# Minibinder variants against a Bacteroidia DUF1573 protein

The starting design is an 89-residue minibinder that presents a β-sheet and two helices to a DUF1573 domain-containing protein from Bacteroidia. Every structure and binding effect here is a computer prediction, and none is measured.

Target sequence: MRTFSLLLIALFVGSFTFAQDEPGPVISFDRELHDYGTILTDNVPEGKLTFFVYNTGTEPLVLSNVRACCGTRVNDYTKEPVAPADTGFVEVEFRIVPRPHRIRRTVTIQSNAVNRQTAILRIQGEVTEPESTEILQED

Starting design: GEYIGHLARPFKEGIVFEAIFFYDEDEGEIFVDQSLIEYDENGNKVPYDDDYDNYFYENFSYENEEKIDEIFDEMVDEMEDYYYEYIAQ

Predicted complex (target, then binder):
Amino acid sequence: MRTFSLLLIALFVGSFTFAQDEPGPVISFDRELHDYGTILTDNVPEGKLTFFVYNTGTEPLVLSNVRACCGTRVNDYTKEPVAPADTGFVEVEFRIVPRPHRIRRTVTIQSNAVNRQTAILRIQGEVTEPESTEILQED
Amino acid sequence: GEYIGHLARPFKEGIVFEAIFFYDEDEGEIFVDQSLIEYDENGNKVPYDDDYDNYFYENFSYENEEKIDEIFDEMVDEMEDYYYEYIAQ
Repeated sequence: MRTFSLLLIALFVGSFTFAQDEPGPVISFDRELHDYGTILTDNVPEGKLTFFVYNTGTEPLVLSNVRACCGTRVNDYTKEPVAPADTGFVEVEFRIVPRPHRIRRTVTIQSNAVNRQTAILRIQGEVTEPESTEILQED
Repeated sequence: GEYIGHLARPFKEGIVFEAIFFYDEDEGEIFVDQSLIEYDENGNKVPYDDDYDNYFYENFSYENEEKIDEIFDEMVDEMEDYYYEYIAQ
């Protein structure tokens, strides 16, 4: 009878990866830069933004202070602790002026996160005129 | 990140824009914390309030919004020039 080592018991030893949870709360975001790119003066978007806040650590994450500046307001943010592997949010709002200028705003978030106690989210864009409308010349 | 400096610009009587600058070695870039400081008639800082940064939101004008972005943009450009010329050597 021929049963050479045909029982290839493929132990997935090499596919095991340790979860790399850091001890304590660990903060991260869906994005740390919101870039509008080019905004046309005749099609200005709403200035309301939500940033999602992730706790990728092993202990509850608490947002102790959420601050914006100077024409950008904090509408709401998660006040209760964000459990490990859970998601919180920060919602901000500002008004985008329909005239040529450059947008540069920040949102500062302080927390008990062990990876960084202060996180700074950025908002940028450039408001510009649409392409010329020489079609308006009269007869 | 590590504190590297701050700049301030007056906006109007008793109101000053402040930009606090940090370097993040992991990202290799300068981060800025934008804030506003109000001084009362005696020259004392008015305590920060969660609703304070809403002042410009409640007192909206095209000119104010453009000025806010312009002033902070100038401060960032100034600090970047200083950092790369004198600190990051």

The binder's strand 3 lies against the target's Arg67, Thr106, Thr108 and Ile120. Helix 1 reaches the target's Arg73 and Arg95, while the acidic helix 2 follows the target from Val97 to Arg105. Several hydrophobic binder side chains gather around the target's loop residue Cys70.

Changes always refer to binder residues. Each variant is built on and compared with the template, the best design so far.

## Asp33Trp + Tyr48Gln

Asp33, on strand 3, forms a salt bridge with the target's Arg67 and a hydrogen bond with Thr108. The loop residue Tyr48 rests against the same arginine. After both changes, predicted affinity for the target is much lower.

The binder no longer has a reliable placement, so new contacts cannot be read. Tryptophan may be too bulky here, and both partners of Arg67 change at once. The template stays.

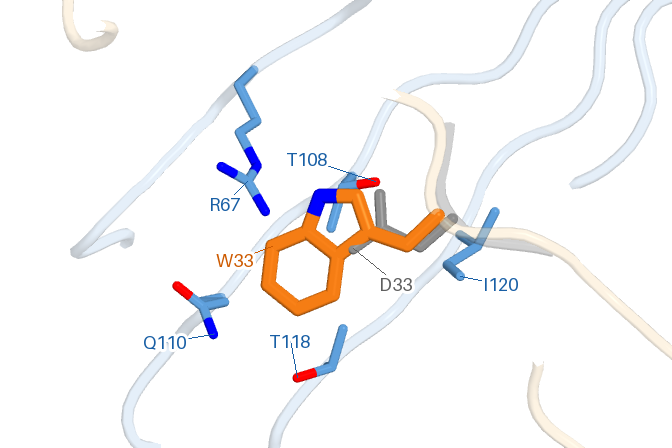
Asp33Trp, with the old side chain in gray, the new one in orange, and target residues including Arg67 and Thr108 in blue. These views use one predicted model apiece and draw its polar contacts as dashes; the text counts only contacts that most of the models share.

## Asp33Gly + Phe56Ile

Asp33 again gives up the side chain that meets the target's Arg67 and Thr108, while Phe56 in helix 1 starts against Cys70. This variant's modelled affinity sinks far below the template's.

No trustworthy complex emerges. Glycine tends to loosen strands and β-branched isoleucine is a modest helix former, so either could unsettle the binding face. Neither is kept.

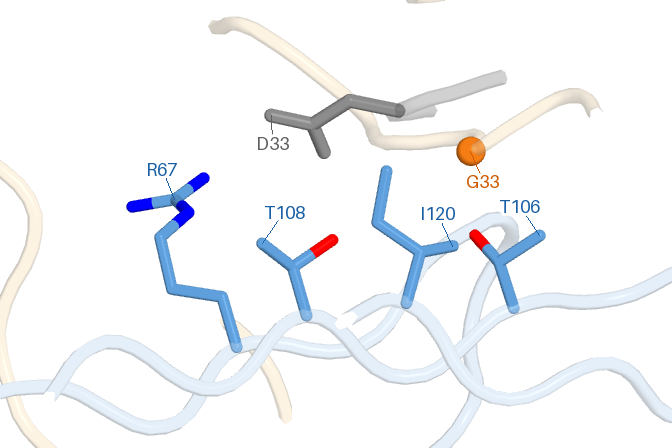
Asp33Gly near the target's Arg67, Thr106 and Thr108.

## Asn54Leu + Tyr57Phe

In helix 1, Asn54 has no lasting target contact. Tyr57 lies against the target's Arg73 and Arg95, and its backbone hydrogen-bonds to the latter. Per the model, the pair severely impairs recognition of the target.

The binding position becomes uncertain, leaving no contacts to explain the loss. Both changes remove polar groups near a charged surface, which may matter. The template is unchanged.

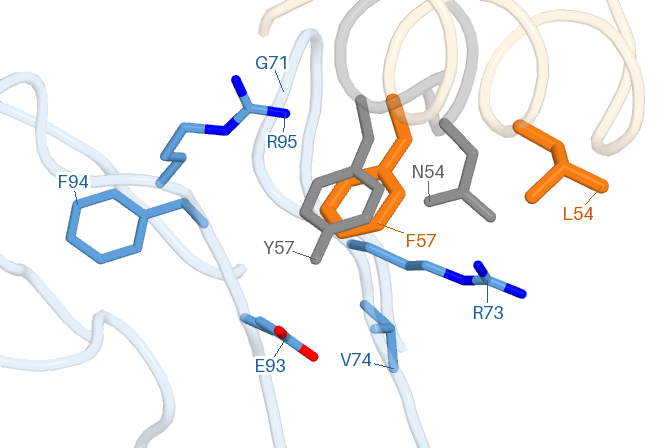
Tyr57Phe and Asn54Leu with the target's Arg73, Glu93 and Arg95.

## Val32Phe + Glu65Ile

Val32 on strand 3 only grazes the target's Thr106 and Ile120. Glu65 in helix 2 touches Val97 and pairs with Arg105. With both replaced, computed affinity is higher.

Phe32 covers the target's Arg104 and Thr106, and Ile65 nestles against Arg95 and Val97. The binder's Glu58 also gains a salt bridge to Arg73. Arginine has a hydrocarbon stem beneath its charged tip, and nonpolar contact there plausibly outweighs the lost Arg105 pairing. This variant becomes the template.

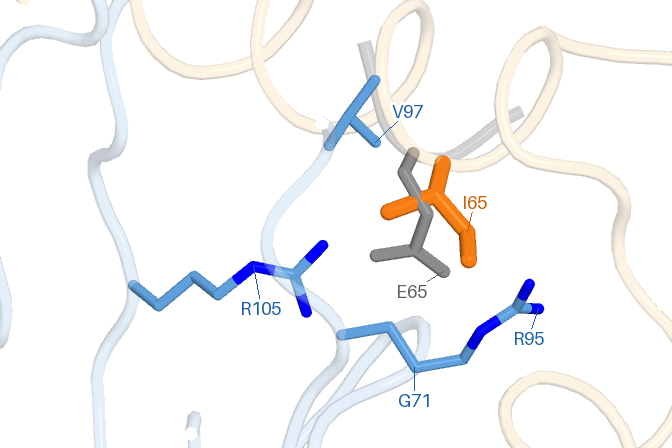
Glu65Ile among the target's Arg95, Val97 and Arg105.

## Glu58Tyr + Glu63Asp

Glu58 in helix 1 holds that salt bridge to the target's Arg73, and Glu63 in helix 2 just brushes Arg99. The variant's predicted affinity stays about level with the template's.

Tyr58 leans on Arg73 and hydrogen-bonds to it, while Asp63 forms a salt bridge with Arg99. These look like roughly even exchanges, and neither is carried forward.

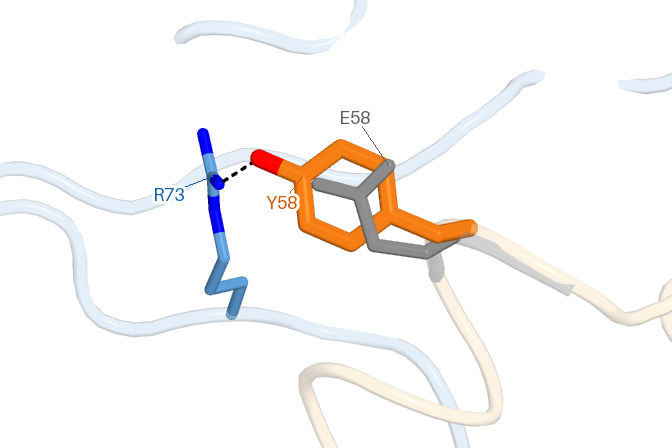
Glu58Tyr beside the target's Arg73.

## Asn54Asp + Ile68Leu

Asn54 now hydrogen-bonds to the target's Arg73, and Ile68 in helix 2 touches Cys70. According to the model, these changes impair recognition.

Despite its complementary charge, Asp54 hardly reaches Arg73. Leu68 still meets Cys70, but the binder's Phe72 loses that contact. Altered packing around the cysteine or the lost hydrogen bond could be responsible, despite some new contacts elsewhere. The template stands.

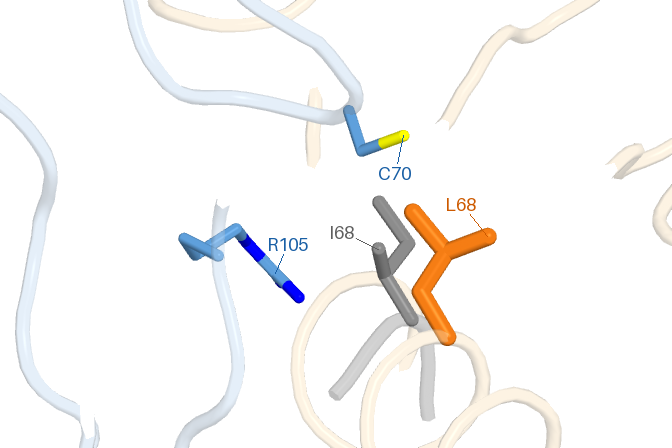
Ile68Leu near the target's Cys70 and Arg105.

## Asp53Asn + Glu63Asp

Asp53 in helix 1 sits against the target's Arg73, and Glu63 is at the fringe of Arg99. After the two changes, expected affinity is about the same.

Asn53 touches the target's Cys69 and hydrogen-bonds to the backbone of Cys70, Gly71 and Thr72. Asp63 again pairs with Arg99. The contacts do not explain why this brings no gain, although the binder's Leu36 does leave Cys70. Neither change is adopted here.

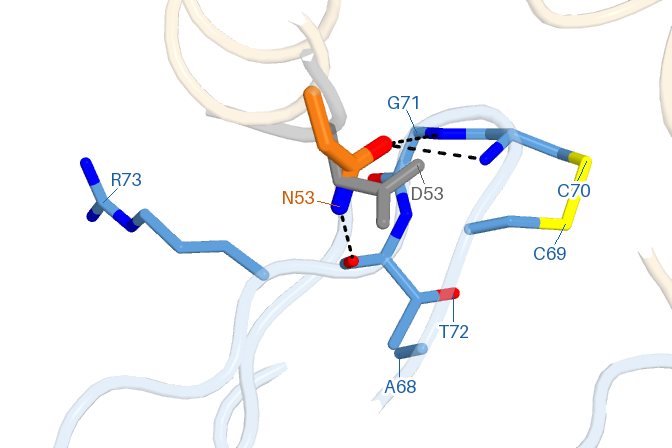
Asp53Asn along the target's stretch from Ala68 to Arg73.

## Phe22Leu + Asp53Tyr

Phe22 on strand 2 contacts the target's Ile120, and Asp53 lies next to Arg73. Modelled affinity for this variant falls far below the template's.

The shorter Leu22 scarcely reaches Ile120. Tyr53 rests on the target's Ala68 and Cys69 without the backbone hydrogen bonds that asparagine makes. Thinner hydrophobic cover or a ring too large for this loop could account for the drop. Both are discarded.

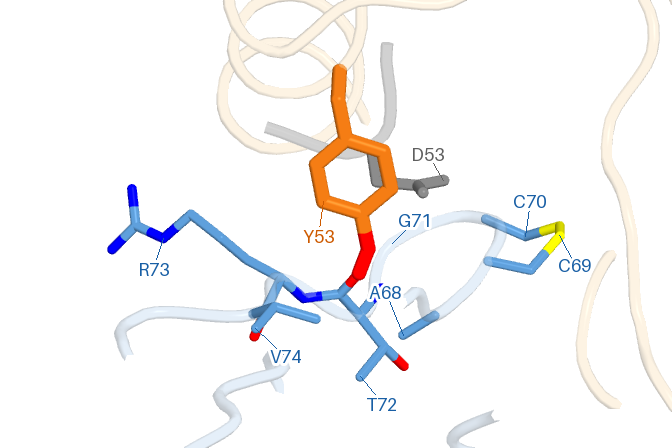
Asp53Tyr by the target's Ala68, Cys69 and Arg73.

## Phe17Leu + Phe31Leu

Phe17 on strand 2 touches the target's Cys70, and Phe31 on strand 3 touches Ile120. Per the model, the two leucines enhance recognition of the target.

Leu17 largely withdraws from Cys70, and Leu31 lies against Arg122. Elsewhere, the binder's Phe60 reaches Cys70 and its Phe72 reaches Cys69. Smaller side chains may let neighbours settle around the target's loop, though the two effects cannot be separated. The pair enters the template.

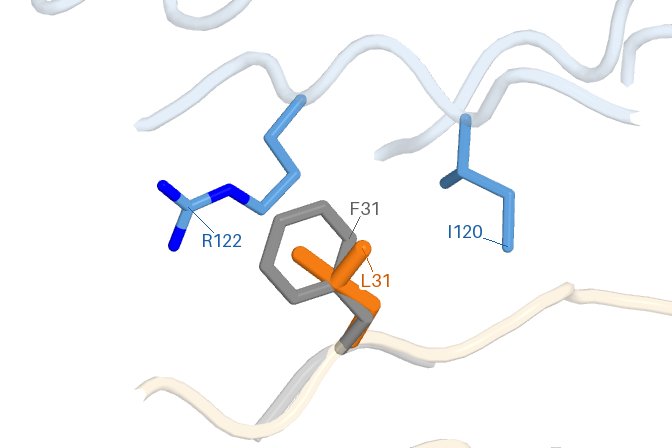
Phe31Leu with the target's Ile120 and Arg122.

## Asn54Asp + Glu66Pro

Asn54 hydrogen-bonds to the target's Arg73. Glu66 in helix 2 lies against Val97 and forms a salt bridge with Arg99. After these changes, predicted affinity is much lower.

Asp54 makes no consistent contact, and Pro66 touches Val97 and His101 but leaves Arg99. Two polar links disappear, and proline, lacking a backbone NH, may also distort the helix. The template is retained.

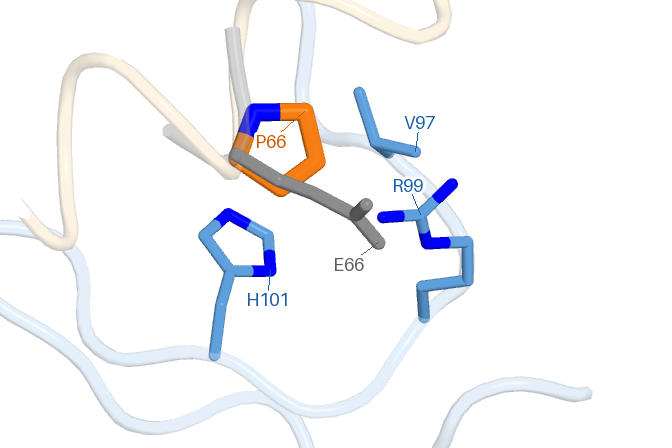
Glu66Pro facing the target's Val97, Arg99 and His101.

## Gly1Met + Asp53Asn

The N-terminal Gly1 has no regular contact with the target, while Asp53 rests against its Arg73. This variant's computed affinity rises above the template's.

Met1 reaches the target's Thr118 and Ile120. Asn53 hydrogen-bonds to the backbone of Ala68, Cys70, Gly71 and Thr72, and the binder's Tyr48 joins it at this loop. Unlike a carboxylate, an amide can both donate and accept hydrogen bonds, which suits exposed backbone. Because Asp53Asn gave no gain alongside Glu63Asp, the benefit may depend on Met1 or on the newer template. Both changes are kept.

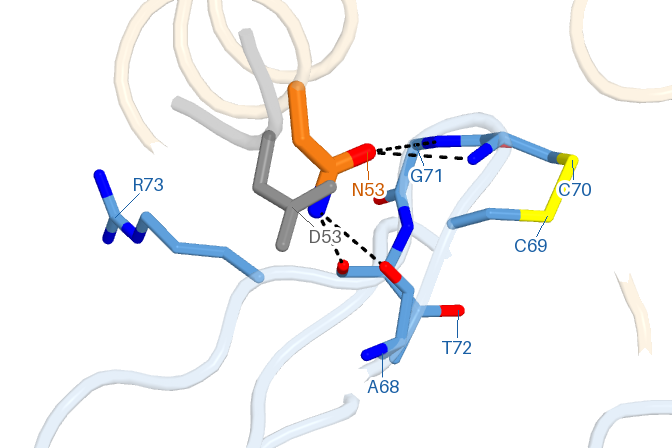
Asp53Asn beside the target's loop from Ala68 to Thr72.

## Ile65Ala + Glu80Lys

Ile65 sits against the target's Arg95 and Val97, and Glu80, farther along helix 2, is at the edge of Arg104. In the model, the pair weakens recognition.

Ala65 makes only glancing contact with Val97 and Arg105, and Lys80 places a positive charge near Arg104. Lost packing and charge repulsion are both plausible causes. The template stays.

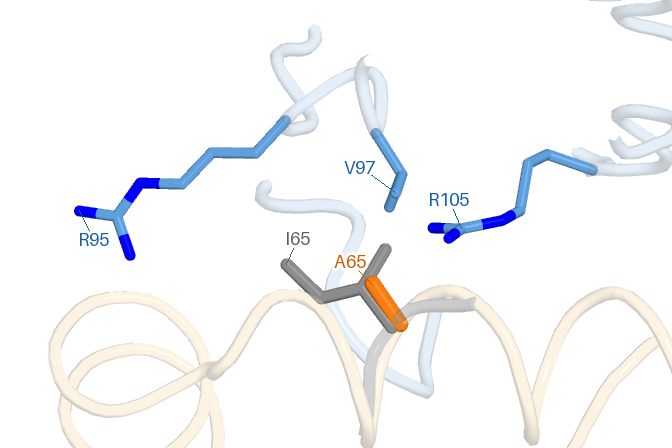
Ile65Ala near the target's Arg95, Val97 and Arg105.

## Asp69Ile + Asp73Asn

In helix 2, Asp69 hydrogen-bonds to the target's His101 and pairs with Arg105, while Asp73 forms salt bridges with Arg102 and Arg104. With both changed, expected affinity is far lower.

Ile69 only skims this surface, and Asn73 hydrogen-bonds to the backbone of Arg102. The binder's Gln34 also loses its hydrogen bonds to the backbone of Arg104 and Thr106. Removing acids from such a basic strand probably loosens the surrounding network. Neither change is kept.

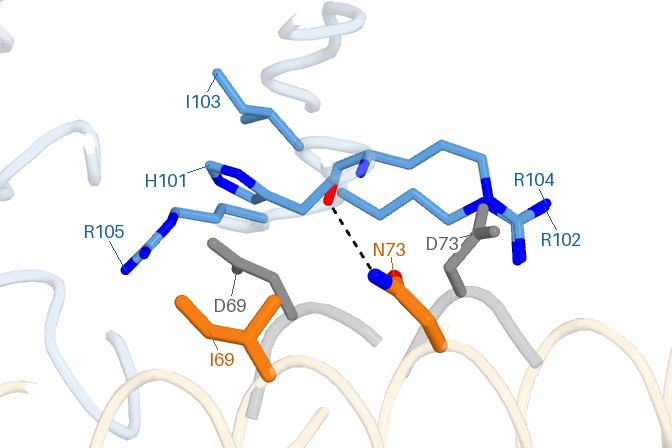
Asp69Ile and Asp73Asn opposite the target's His101 through Arg105.

## Asp33Ser + Leu36Ile

On strand 3, Asp33 engages the target's Arg67 and Thr108, and Leu36 touches Cys70. Predicted affinity remains roughly level with the template's.

Ser33 stays against Thr108 without the salt bridge, Ile36 shifts to Cys69, and the binder's Tyr48 moves onto Arg67. The charge at position 33 thus appears dispensable in this setting, so the earlier tryptophan and glycine results may reflect shape, flexibility or their partner changes. The template is unchanged.

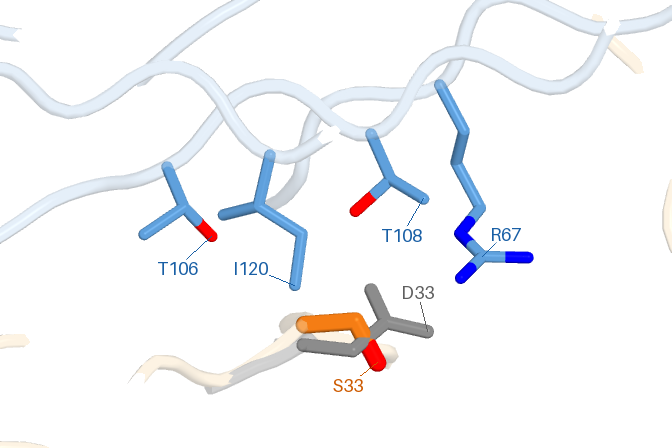
Asp33Ser near the target's Arg67 and Thr108.

## Leu31Glu + Ile65Glu

Leu31 contacts the target's Ile120 and Arg122, and Ile65 contacts Arg95 and Val97. Per the model, the two glutamates impair recognition of the target.

Glu31 keeps only a faint contact with Ile120. Glu65 regains its original salt bridge to Arg105 but leaves Arg95, and the binder's Met1 slips off Thr118. These sites seem to prefer nonpolar side chains despite the nearby arginines. Both changes are dropped.

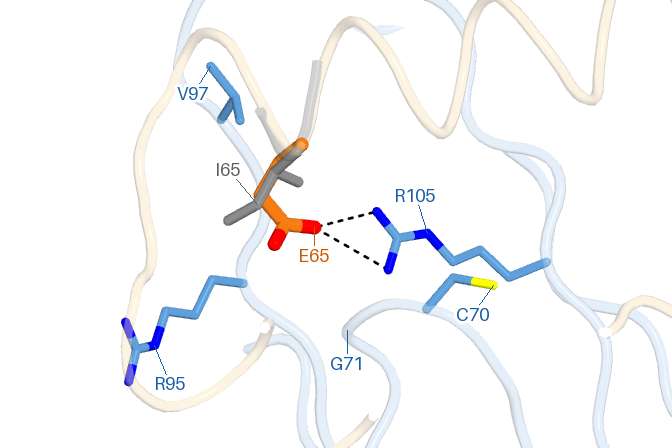
Ile65Glu among the target's Arg95, Val97 and Arg105.

## Ile68Leu + Asp69Asn

Ile68 touches the target's Cys70, and Asp69 holds His101 and Arg105. After both changes, modelled affinity is much lower.

Leu68 remains on Cys70, but Asn69 loses both partners and merely grazes Arg102. Gln34 again loses its hydrogen bonds to the target's backbone. Asparagine is nearly the shape of aspartate, which points to the missing charge, though Leu68 also appeared in an earlier variant with lower predicted affinity. Neither is adopted.

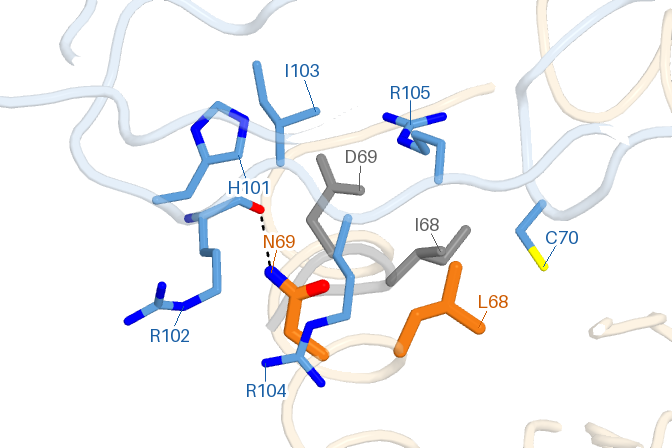
Asp69Asn and Ile68Leu with the target's Cys70, His101 and Arg105.

## The best design

The best design is the template reached with Gly1Met + Asp53Asn, which also carries Val32Phe + Glu65Ile and Phe17Leu + Phe31Leu. Its predicted binding is far better than the starting design's, and its interface is modelled with confidence.

Final sequence: MEYIGHLARPFKEGIVLEAIFFYDEDEGEILFDQSLIEYDENGNKVPYDDDYNNYFYENFSYENIEKIDEIFDEMVDEMEDYYYEYIAQ

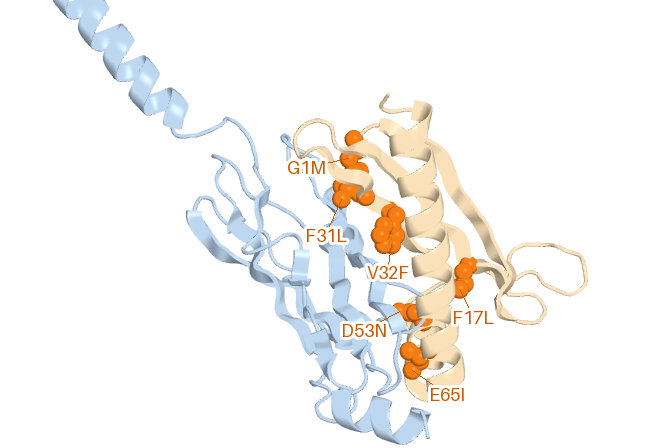
The whole final complex, with the target in pale blue, the binder in pale orange, and side chains that differ from the start as orange spheres.

## What this target wants from a binder

Since changes came in pairs, preferences at single positions are inferences. The predictions favor acids on helix 2, with Asp69 facing the target's His101 and Arg105, Asp73 facing Arg102 and Arg104, and Glu66 facing Arg99. Binder Gln34 complements them by hydrogen-bonding to the backbone of the target's Arg104 and Thr106.

They also favor nonpolar side chains on the target's hydrophobic patches and arginine stems. Binder Ile65 covers Arg95 and Val97, Phe32 covers Arg104 and Thr106, and Met1, Phe22 and Leu31 surround Ile120.

At the target's Ala68 to Thr72 loop, the favored arrangement is an amide, Asn53, for the backbone, with binder Leu36, Phe60, Ile68 and Phe72 enclosing Cys70. Nearby, binder Asn54 meets Arg73 and Tyr57 hydrogen-bonds to Glu93. Binder positions 58 and 63 look more permissive, and position 33 accepts aspartate or serine.

The predictions argue against neutralizing Asp69, putting proline at 66 or placing lysine near the target's Arg104. They also disfavor variants with glutamate at 31 and 65, alanine at 65, leucine at 22 or 68, tyrosine at 53, tryptophan or glycine at 33, or replacements for Asn54.